# Substitutions in a minibinder against a Panacea domain protein

The starting design was a 71-residue minibinder with three helices, directed at an antitoxin SocA-like Panacea domain-containing protein from Cytophagales. All complexes were modeled, and all binding outcomes are predictions rather than measurements.

Target sequence: MENALAVANFFIKKSFDTGEPVTNMKLVKLVYIAHGWYLGLSGQPLLSEPVEAWKYGPVVPSVYYSFKDFGGDAIRQMATGFNSNEMAPVTLTDAELVPFLEKIWEVYGQYSGIDLSAMTHQDNTPWKMVWDTQGKHTNNVIIPNDLIKEYYQKLVNAPHATQSA

Starting binder: SLLAFSRKLLDIYDDVKRDNPGMPADEAASIAISRLFEEIGVTAKNPGHFKLDDDQRRYIANLLFGGDDDQ

Computed backbone of the complex, before any changes:
Amino acid sequence: MENALAVANFFIKKSFDTGEPVTNMKLVKLVYIAHGWYLGLSGQPLLSEPVEAWKYGPVVPSVYYSFKDFGGDAIRQMATGFNSNEMAPVTLTDAELVPFLEKIWEVYGQYSGIDLSAMTHQDNTPWKMVWDTQGKHTNNVIIPNDLIKEYYQKLVNAPHATQSA
Amino acid sequence: SLLAFSRKLLDIYDDVKRDNPGMPADEAASIAISRLFEEIGVTAKNPGHFKLDDDQRRYIANLLFGGDDDQ
């Protein structure tokens, strides 16, 4: 499992290297999507933190709050933390995640935060199931990892069938 | 962490390693992951088998910028 800010910083670095801007909303969705695919591909959680159901989709709160001061603007700096005796960018502990996270960026990195949010808001998504039953009545309800895993495992194991809307 | 992957991905990885003896594990993983995503039809142009339409975009935009504050 990884600190969500380490995964966030991977995507921020991709943004810097490619020139593709990343806003806070886009970043939060990229981190969630990476967590979902990792659950589907490995059966294990990527993030050491829970995903919450918010009004505009699934959120990892530490990522949202770390970058909220950028508002709707492109993020211009990585998250830092205390690492061994110095403040430094939070980094991945498992370098074997790099090929996987590179692929997530290749597929999703060109989309706006609005597009990514719309993808996670659709019917039959983990967010929608929690939101319709609990999330619109109770703030900050957790989306269980088993629900996220079940959704993405279906995508991994399904043929190229068009999803029903 | 590669050992945690699904059977489908591990089978592709094994094929890549067999076809490319001595290839570094991270390079073989990158190729295998790309082949899996192509096989399941998930690409930059089709990013998760969703129907992404203007009604959904408008709904999200209204949540974020619609001028109605939840007080």

The binder's N-terminal loop lay against target L41 and S42, while its second helix covered target W37, P99, F100, K103 and V156. The following loop crossed target Y108, Y111 and M119, and the third helix ran from target D115 toward Y56. Each mutant was built from, and compared with, the best design up to that point, termed the template.

## A to N at position 4, L to I at 52, Q to I at 56

Binder A4 grazed target S42, L52 rested on target D115, A118 and M119, and Q56 hydrogen-bonded to target Q122. The predicted consequence was roughly preserved binding, and the template was kept.

Binder N4 remained peripheral. I52 gave up target A118, which I56 contacted in place of the former hydrogen bond, so gains and losses may have balanced.

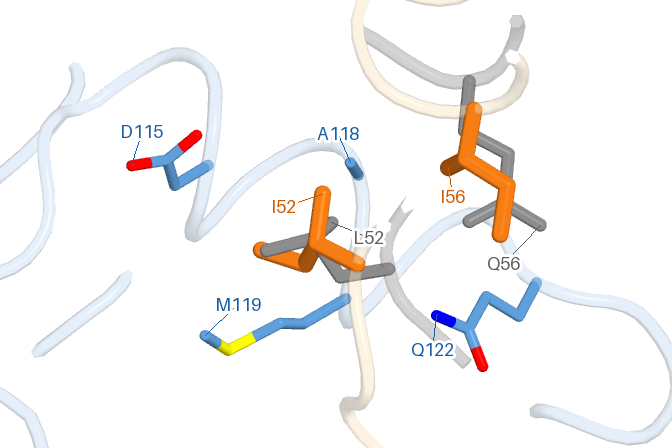
L to I at position 52 and Q to I at 56 with target D115, A118, M119 and Q122 (old side chains gray, new orange, target blue). Throughout, dashed lines are the polar contacts of just the one model drawn; a bond that most other predictions lack is treated as absent in the text.

## S to L at position 6, S to F at 30, K to T at 51, I to Y at 60

Binder S6 shared a backbone hydrogen bond with target L41, S30 and K51 were marginal, and I60 sat against target I114, S117, A118 and H121. With these substitutions applied, predicted binding was greatly reduced.

No reliable complex emerged. Tyrosine may have been too bulky for position 60, although the other substitutions could have contributed.

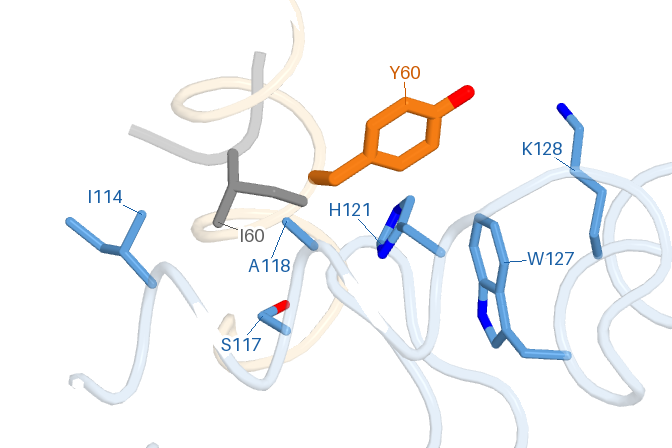
I to Y at position 60, overlaid on the template pose, with target I114, S117, A118 and H121.

## S to L at position 1, E to K at 39, L to F at 64

Binder S1 made little contact, the E39 backbone bonded to target H160, and L64 lay on target M25 and Y56. Under these substitutions, predicted affinity went down.

Binder K39 lost the bond, but L1 gained a backbone bond to target E96 and F64 additionally reached target S117. These contacts did not clearly explain the decline.

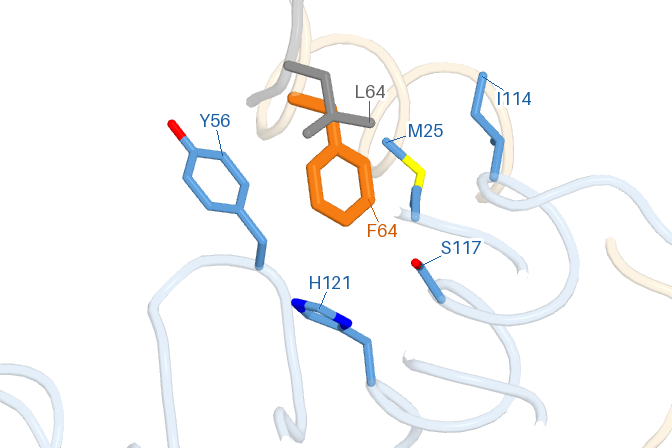
L to F at position 64 with target M25, Y56 and S117.

## F to D at position 37, F to M at 50, L to A at 64

Binder F37 packed against target W37, L41 and K103, F50 against target M119 and Q122, and L64 against target M25 and Y56. In prediction, this mutant fell far short of the template.

Its placement was uncertain. Two aromatic rings and a leucine were removed together, and a carboxylate at position 37 probably suited its largely nonpolar surroundings poorly.

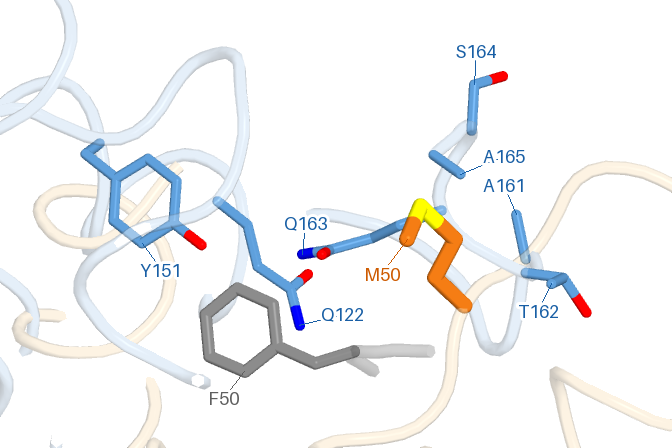
F to M at position 50, overlaid on the template pose, with target Q122 and Y151.

## F to N at position 5, S to E at 6, A to Q at 44, F to Y at 50

Binder F5 and S6 met target L41, the A44 backbone bonded to target Q110 and Y111, and F50 touched target M119 and Q122. Following these substitutions, the target was expected to be bound much more weakly.

The model gave no dependable pose. Larger side chains at positions 6 and 44 may have disturbed loops that approached the target through their backbones.

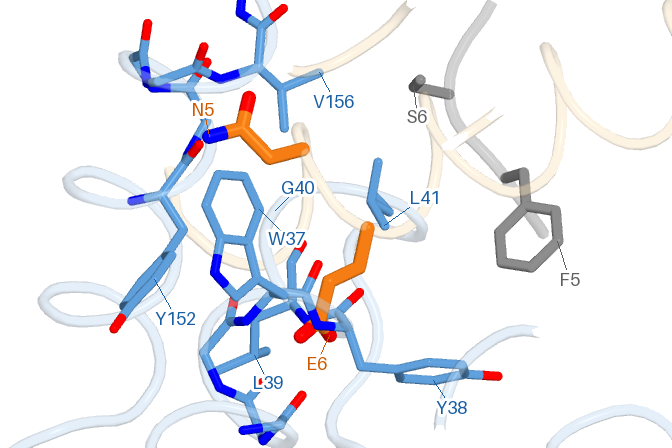
S to E at position 6 and F to N at 5, overlaid on the template pose, with target W37, Y38 and L41.

## S to N at position 34, F to E at 37, E to D at 39, Q to A at 56

Binder S34 brushed target K103 beside the F37 contact, while E39 and Q56 bonded to target H160 and Q122, respectively. The computed consequence was severely weakened binding.

The binder could not be placed with confidence. An acid had again replaced F37, suggesting that nearby target K103 could not compensate for lost aromatic packing.

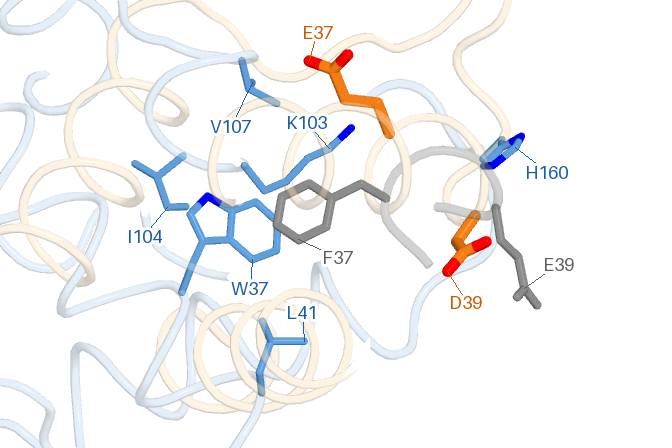
F to E at position 37 and E to D at 39, overlaid on the template pose, with target W37, L41, K103 and H160.

## S to A at position 6, G to H at 41, I to H at 60, L to E at 63

Binder S6 bonded to target L41, and G41 skirted target H160. In the third helix, I60 contacted the target's I114 to H121 stretch and L63 lay on target K55 and Y56. With these substitutions applied, modeled binding was sharply reduced.

No convincing arrangement was found. Polar residues at positions 60 and 63 plausibly undermined that helix's hydrophobic face.

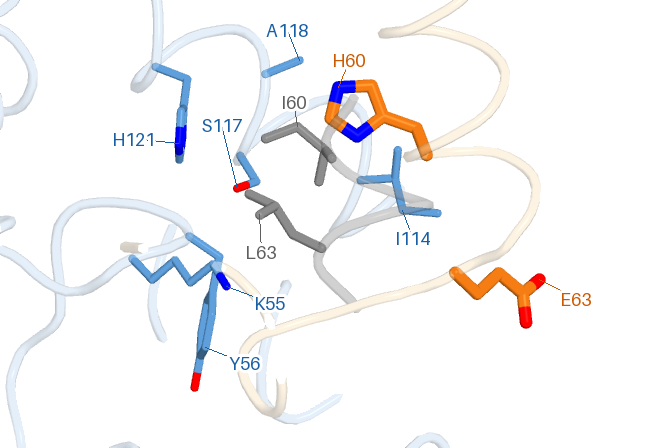
I to H at position 60 and L to E at 63, overlaid on the template pose, with target K55, Y56, I114 and H121.

## F to R at position 5, E to R at 39, I to L at 40, I to V at 60

Binder F5 touched target L41 and S42, E39 bonded to target H160, I40 packed on target W37 and V156, and I60 on target I114, S117, A118 and H121. Under these substitutions, predicted affinity went up, and the mutant became the template.

Binder R5 lay on target S42 and Q44, and R39 lacked the H160 bond. L40 kept both partners, and V60 all but target H121. Unchanged binder L2 now packed against target Y38, S42 and F100. Conserved aliphatic packing and a better-seated N terminus may have helped, but no substitution was isolated.

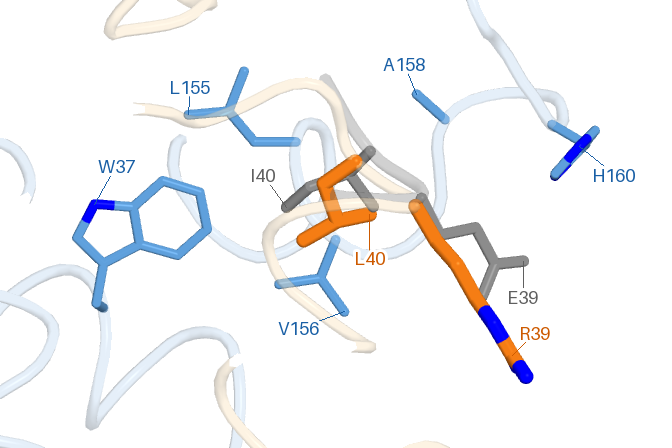
I to L at position 40 and E to R at 39 with target W37, V156 and H160.

## L to S at position 3, S to D at 34, N to T at 46

Binder L3 and N46 had no persistent target contact, and S34 grazed target K103. The mutant's predicted binding underperformed the template's.

Binder S3 and T46 remained uninvolved. D34 formed a salt bridge with target K103 but also approached target E106, whose like charge may have offset the benefit.

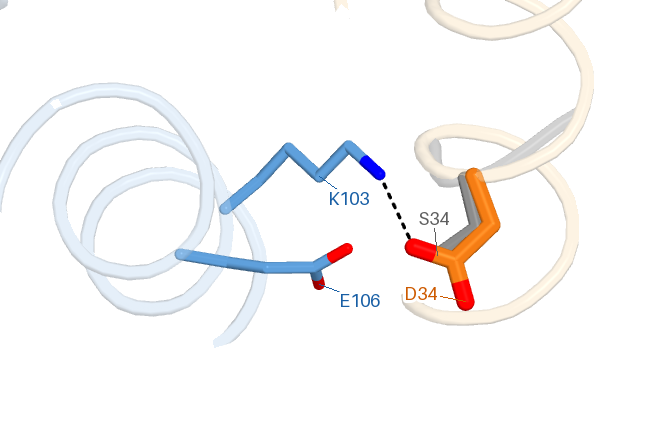
S to D at position 34 with target K103 and E106.

## S to K at position 34, R to Y at 57, L to I at 63

Binder S34 bordered target K103, R57 formed a salt bridge with target D115, and L63 contacted target K55, Y56 and H121. Following these substitutions, the target was predicted to be bound far less well.

No pose was trustworthy. Tyrosine could not retain the salt bridge, and lysine at position 34 may have been repelled by target K103.

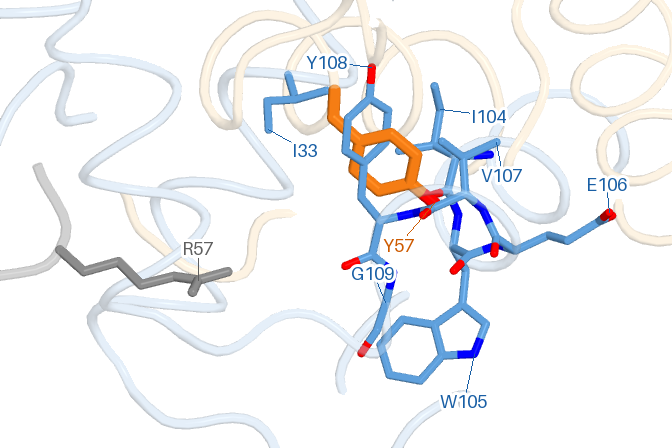
R to Y at position 57, overlaid on the template pose, with target E106, V107 and Y108.

## D to R at position 26, A to R at 61, L to E at 64

Binder D26 and A61 lightly touched target P99 and I114, respectively, while L64 packed on target Y56 and I114. The predicted consequence was strengthened binding, and this mutant replaced the template.

Binder R26 remained marginal, R61 packed against target I114, and E64 made a backbone hydrogen bond with target Y56. Arginine's long aliphatic stem may have taken over the leucine's cover of I114, although individual contributions were unresolved.

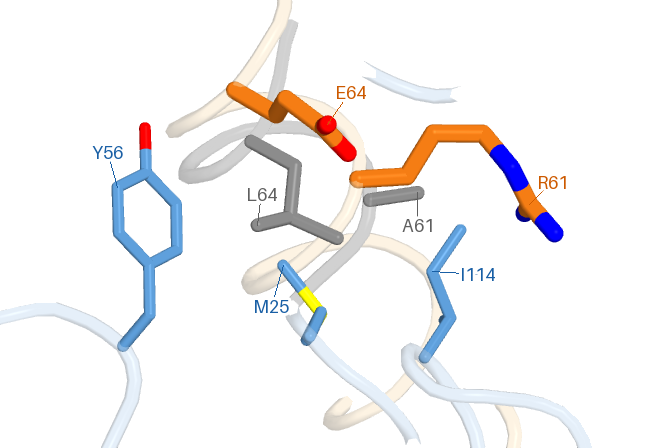
L to E at position 64 and A to R at 61 with target M25, Y56 and I114.

## L to Y at position 2, K to E at 8, R to K at 57

Binder L2 nestled among target Y38, L41, S42 and F100, K8 lay on target V156, and R57 paired with target D115. With these substitutions applied, expected binding was reduced.

Binder Y2 shifted from target L41 and S42 toward E96 and L97, and binder S6 lost its bond to target L41. E8 disengaged, and K57 formed no salt bridge, perhaps lacking arginine's reach.

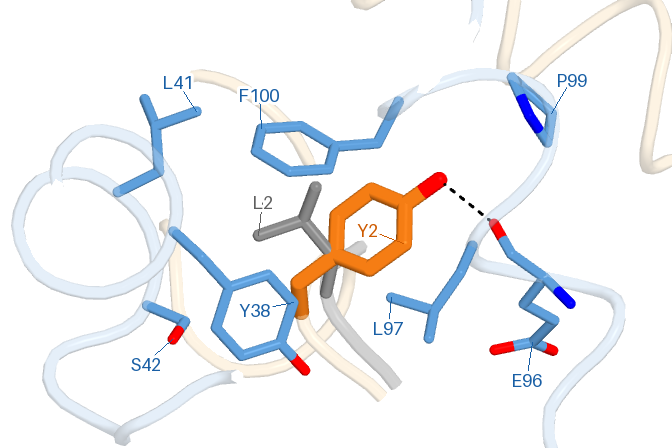
L to Y at position 2 with target Y38, L41, E96 and F100.

## S to Q at position 30, F to L at 37, T to V at 43, Y to F at 59

Binder S30 and T43 were peripheral, F37 packed on target W37, K103 and I104, and Y59 on target H121. Under these substitutions, computed affinity dropped steeply.

The complex was poorly defined. If position 37 was responsible, hydrophobicity alone could not replace the ring's size and flat shape.

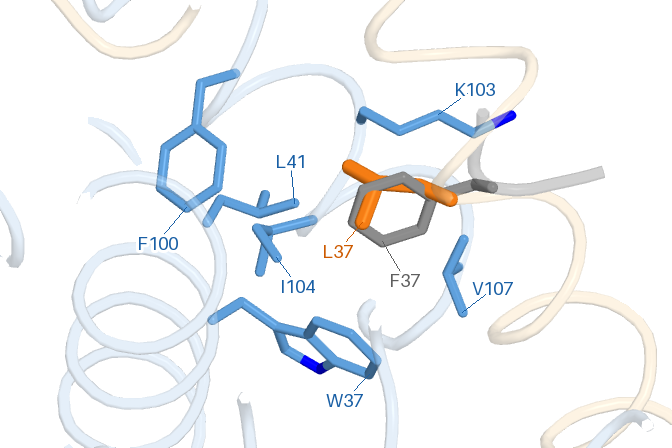
F to L at position 37 with target W37, K103 and I104.

## F to K at position 37, R to S at 61, E to D at 64

Binder F37 occupied the site beside target W37, R61 covered target I114, and E64 bonded to target Y56. This mutant's predicted binding fell far below the template's.

No credible pose resulted. Lysine probably placed a charge in the nonpolar site near target K103, while serine offered little packing surface for target I114.

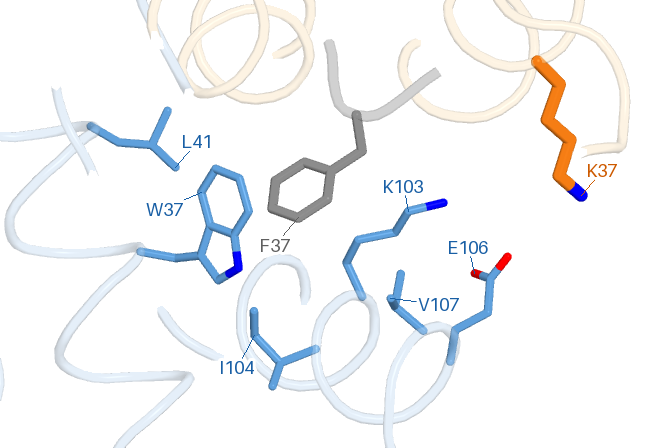
F to K at position 37, overlaid on the template pose, with target W37, K103 and I104.

## L to E at position 2, I to F at 33, F to Y at 50

Binder L2 contacted target Y38, L41, S42 and F100, binder I33 lay on target P99, F100 and K103, and F50 on target M119. Following these substitutions, the target was expected to be bound less well.

Binder F33 and Y50 kept the same partners. E2 retained only target Y38 and added Q44, while binder S6 and K8 lost their contacts with target L41 and V156. A displaced N terminus was the likeliest explanation.

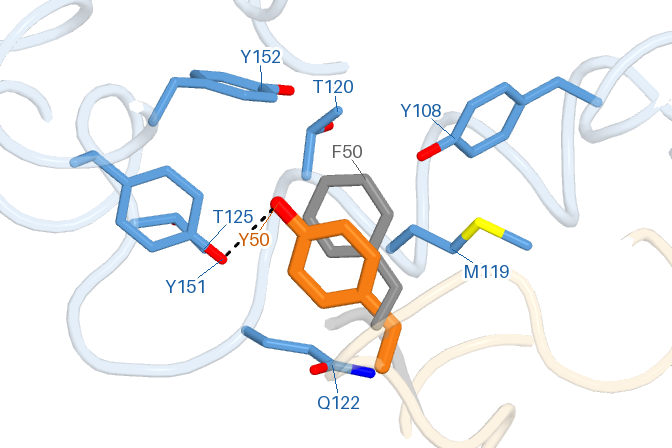
F to Y at position 50 with target Y108, M119 and Q122.

## K to H at position 8, F to D at 37, L to E at 40, Q to Y at 56

Binder K8 touched target V156, F37 and L40 shared target W37, and Q56 rested on target A118. The modeled consequence was greatly weakened binding.

The binder had no well-supported position. Two carboxylates facing the target's tryptophan probably disrupted this hydrophobic cluster.

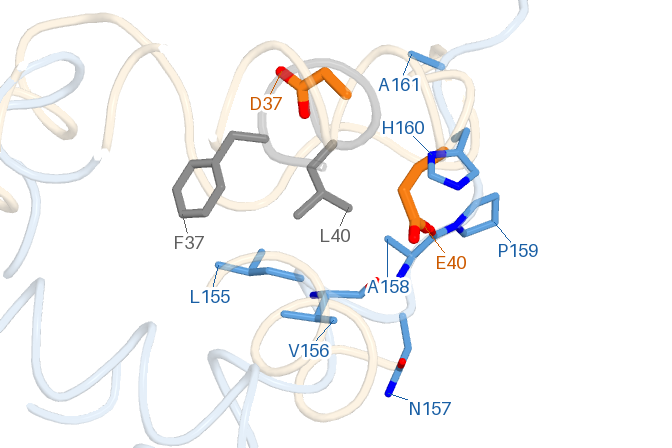
F to D at position 37 and L to E at 40, overlaid on the template pose, with target L155, V156 and H160.

## R to H at position 5, R to F at 39, R to E at 57, R to Q at 61

Binder R5 lay on target S42 and Q44, and the R39 backbone bonded to target H160 in this template. R57 paired with target D115, and R61 covered target I114. With these substitutions applied, predicted binding was reduced.

The pose shifted. Binder H5 kept its partners, but F39 lost its bond, and E57 and Q61 disengaged. Binder L52 also left target D115 and M119. Repulsion between E57 and target D115 may have driven the movement.

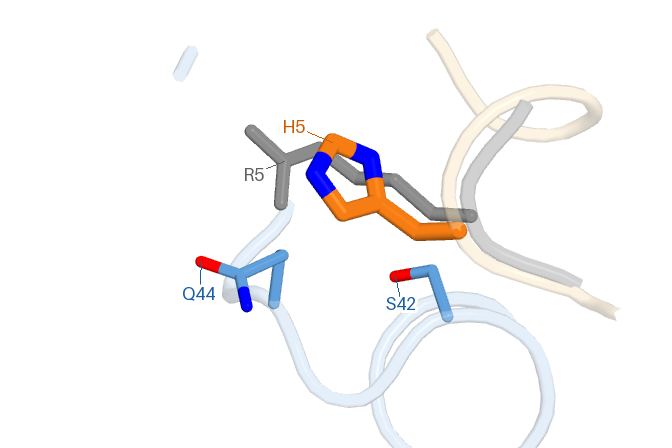
R to H at position 5 with target S42 and Q44.

## Final design and target preferences

The best design carried F to R at position 5, D to R at 26, E to R at 39, I to L at 40, I to V at 60, A to R at 61 and L to E at 64. Its interface was modeled confidently, and its predicted binding far exceeded that of the starting design.

Final binder: SLLARSRKLLDIYDDVKRDNPGMPAREAASIAISRLFERLGVTAKNPGHFKLDDDQRRYVRNLEFGGDDDQ

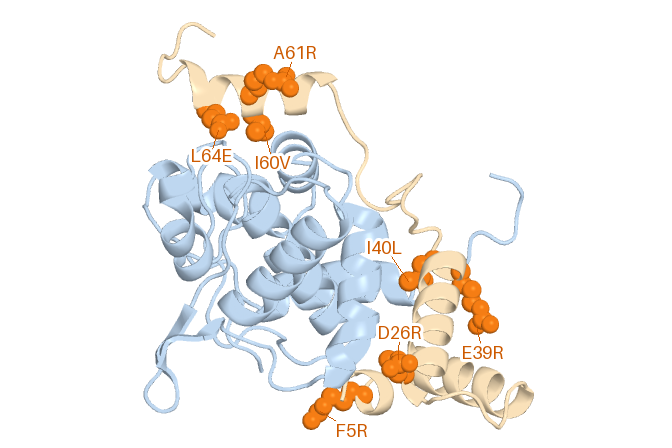
The final complex, with the target pale blue, the binder pale orange and substituted side chains as orange spheres.

Because substitutions were made in groups, preferences at single positions remain inferences. The predictions favored a hydrophobic center around target W37, supplied by binder F37 and L40 and flanked by binder I33, V42 and H49. Every mutant lacking F37 lost a reliable pose. At the N terminus, they favored leucine at position 2, against target Y38 and F100, and serine at position 6, bonded to the target L41 backbone.

Along the third helix, the predictions favored arginine at position 57 for target D115, a compact aliphatic residue at 60 and leucine at 63. Arginine at 61, covering target I114, was favored in combination with glutamate at 64. They disfavored charges at positions 37 and 40, rings at 60, and either charge at 34, beside target K103 and E106.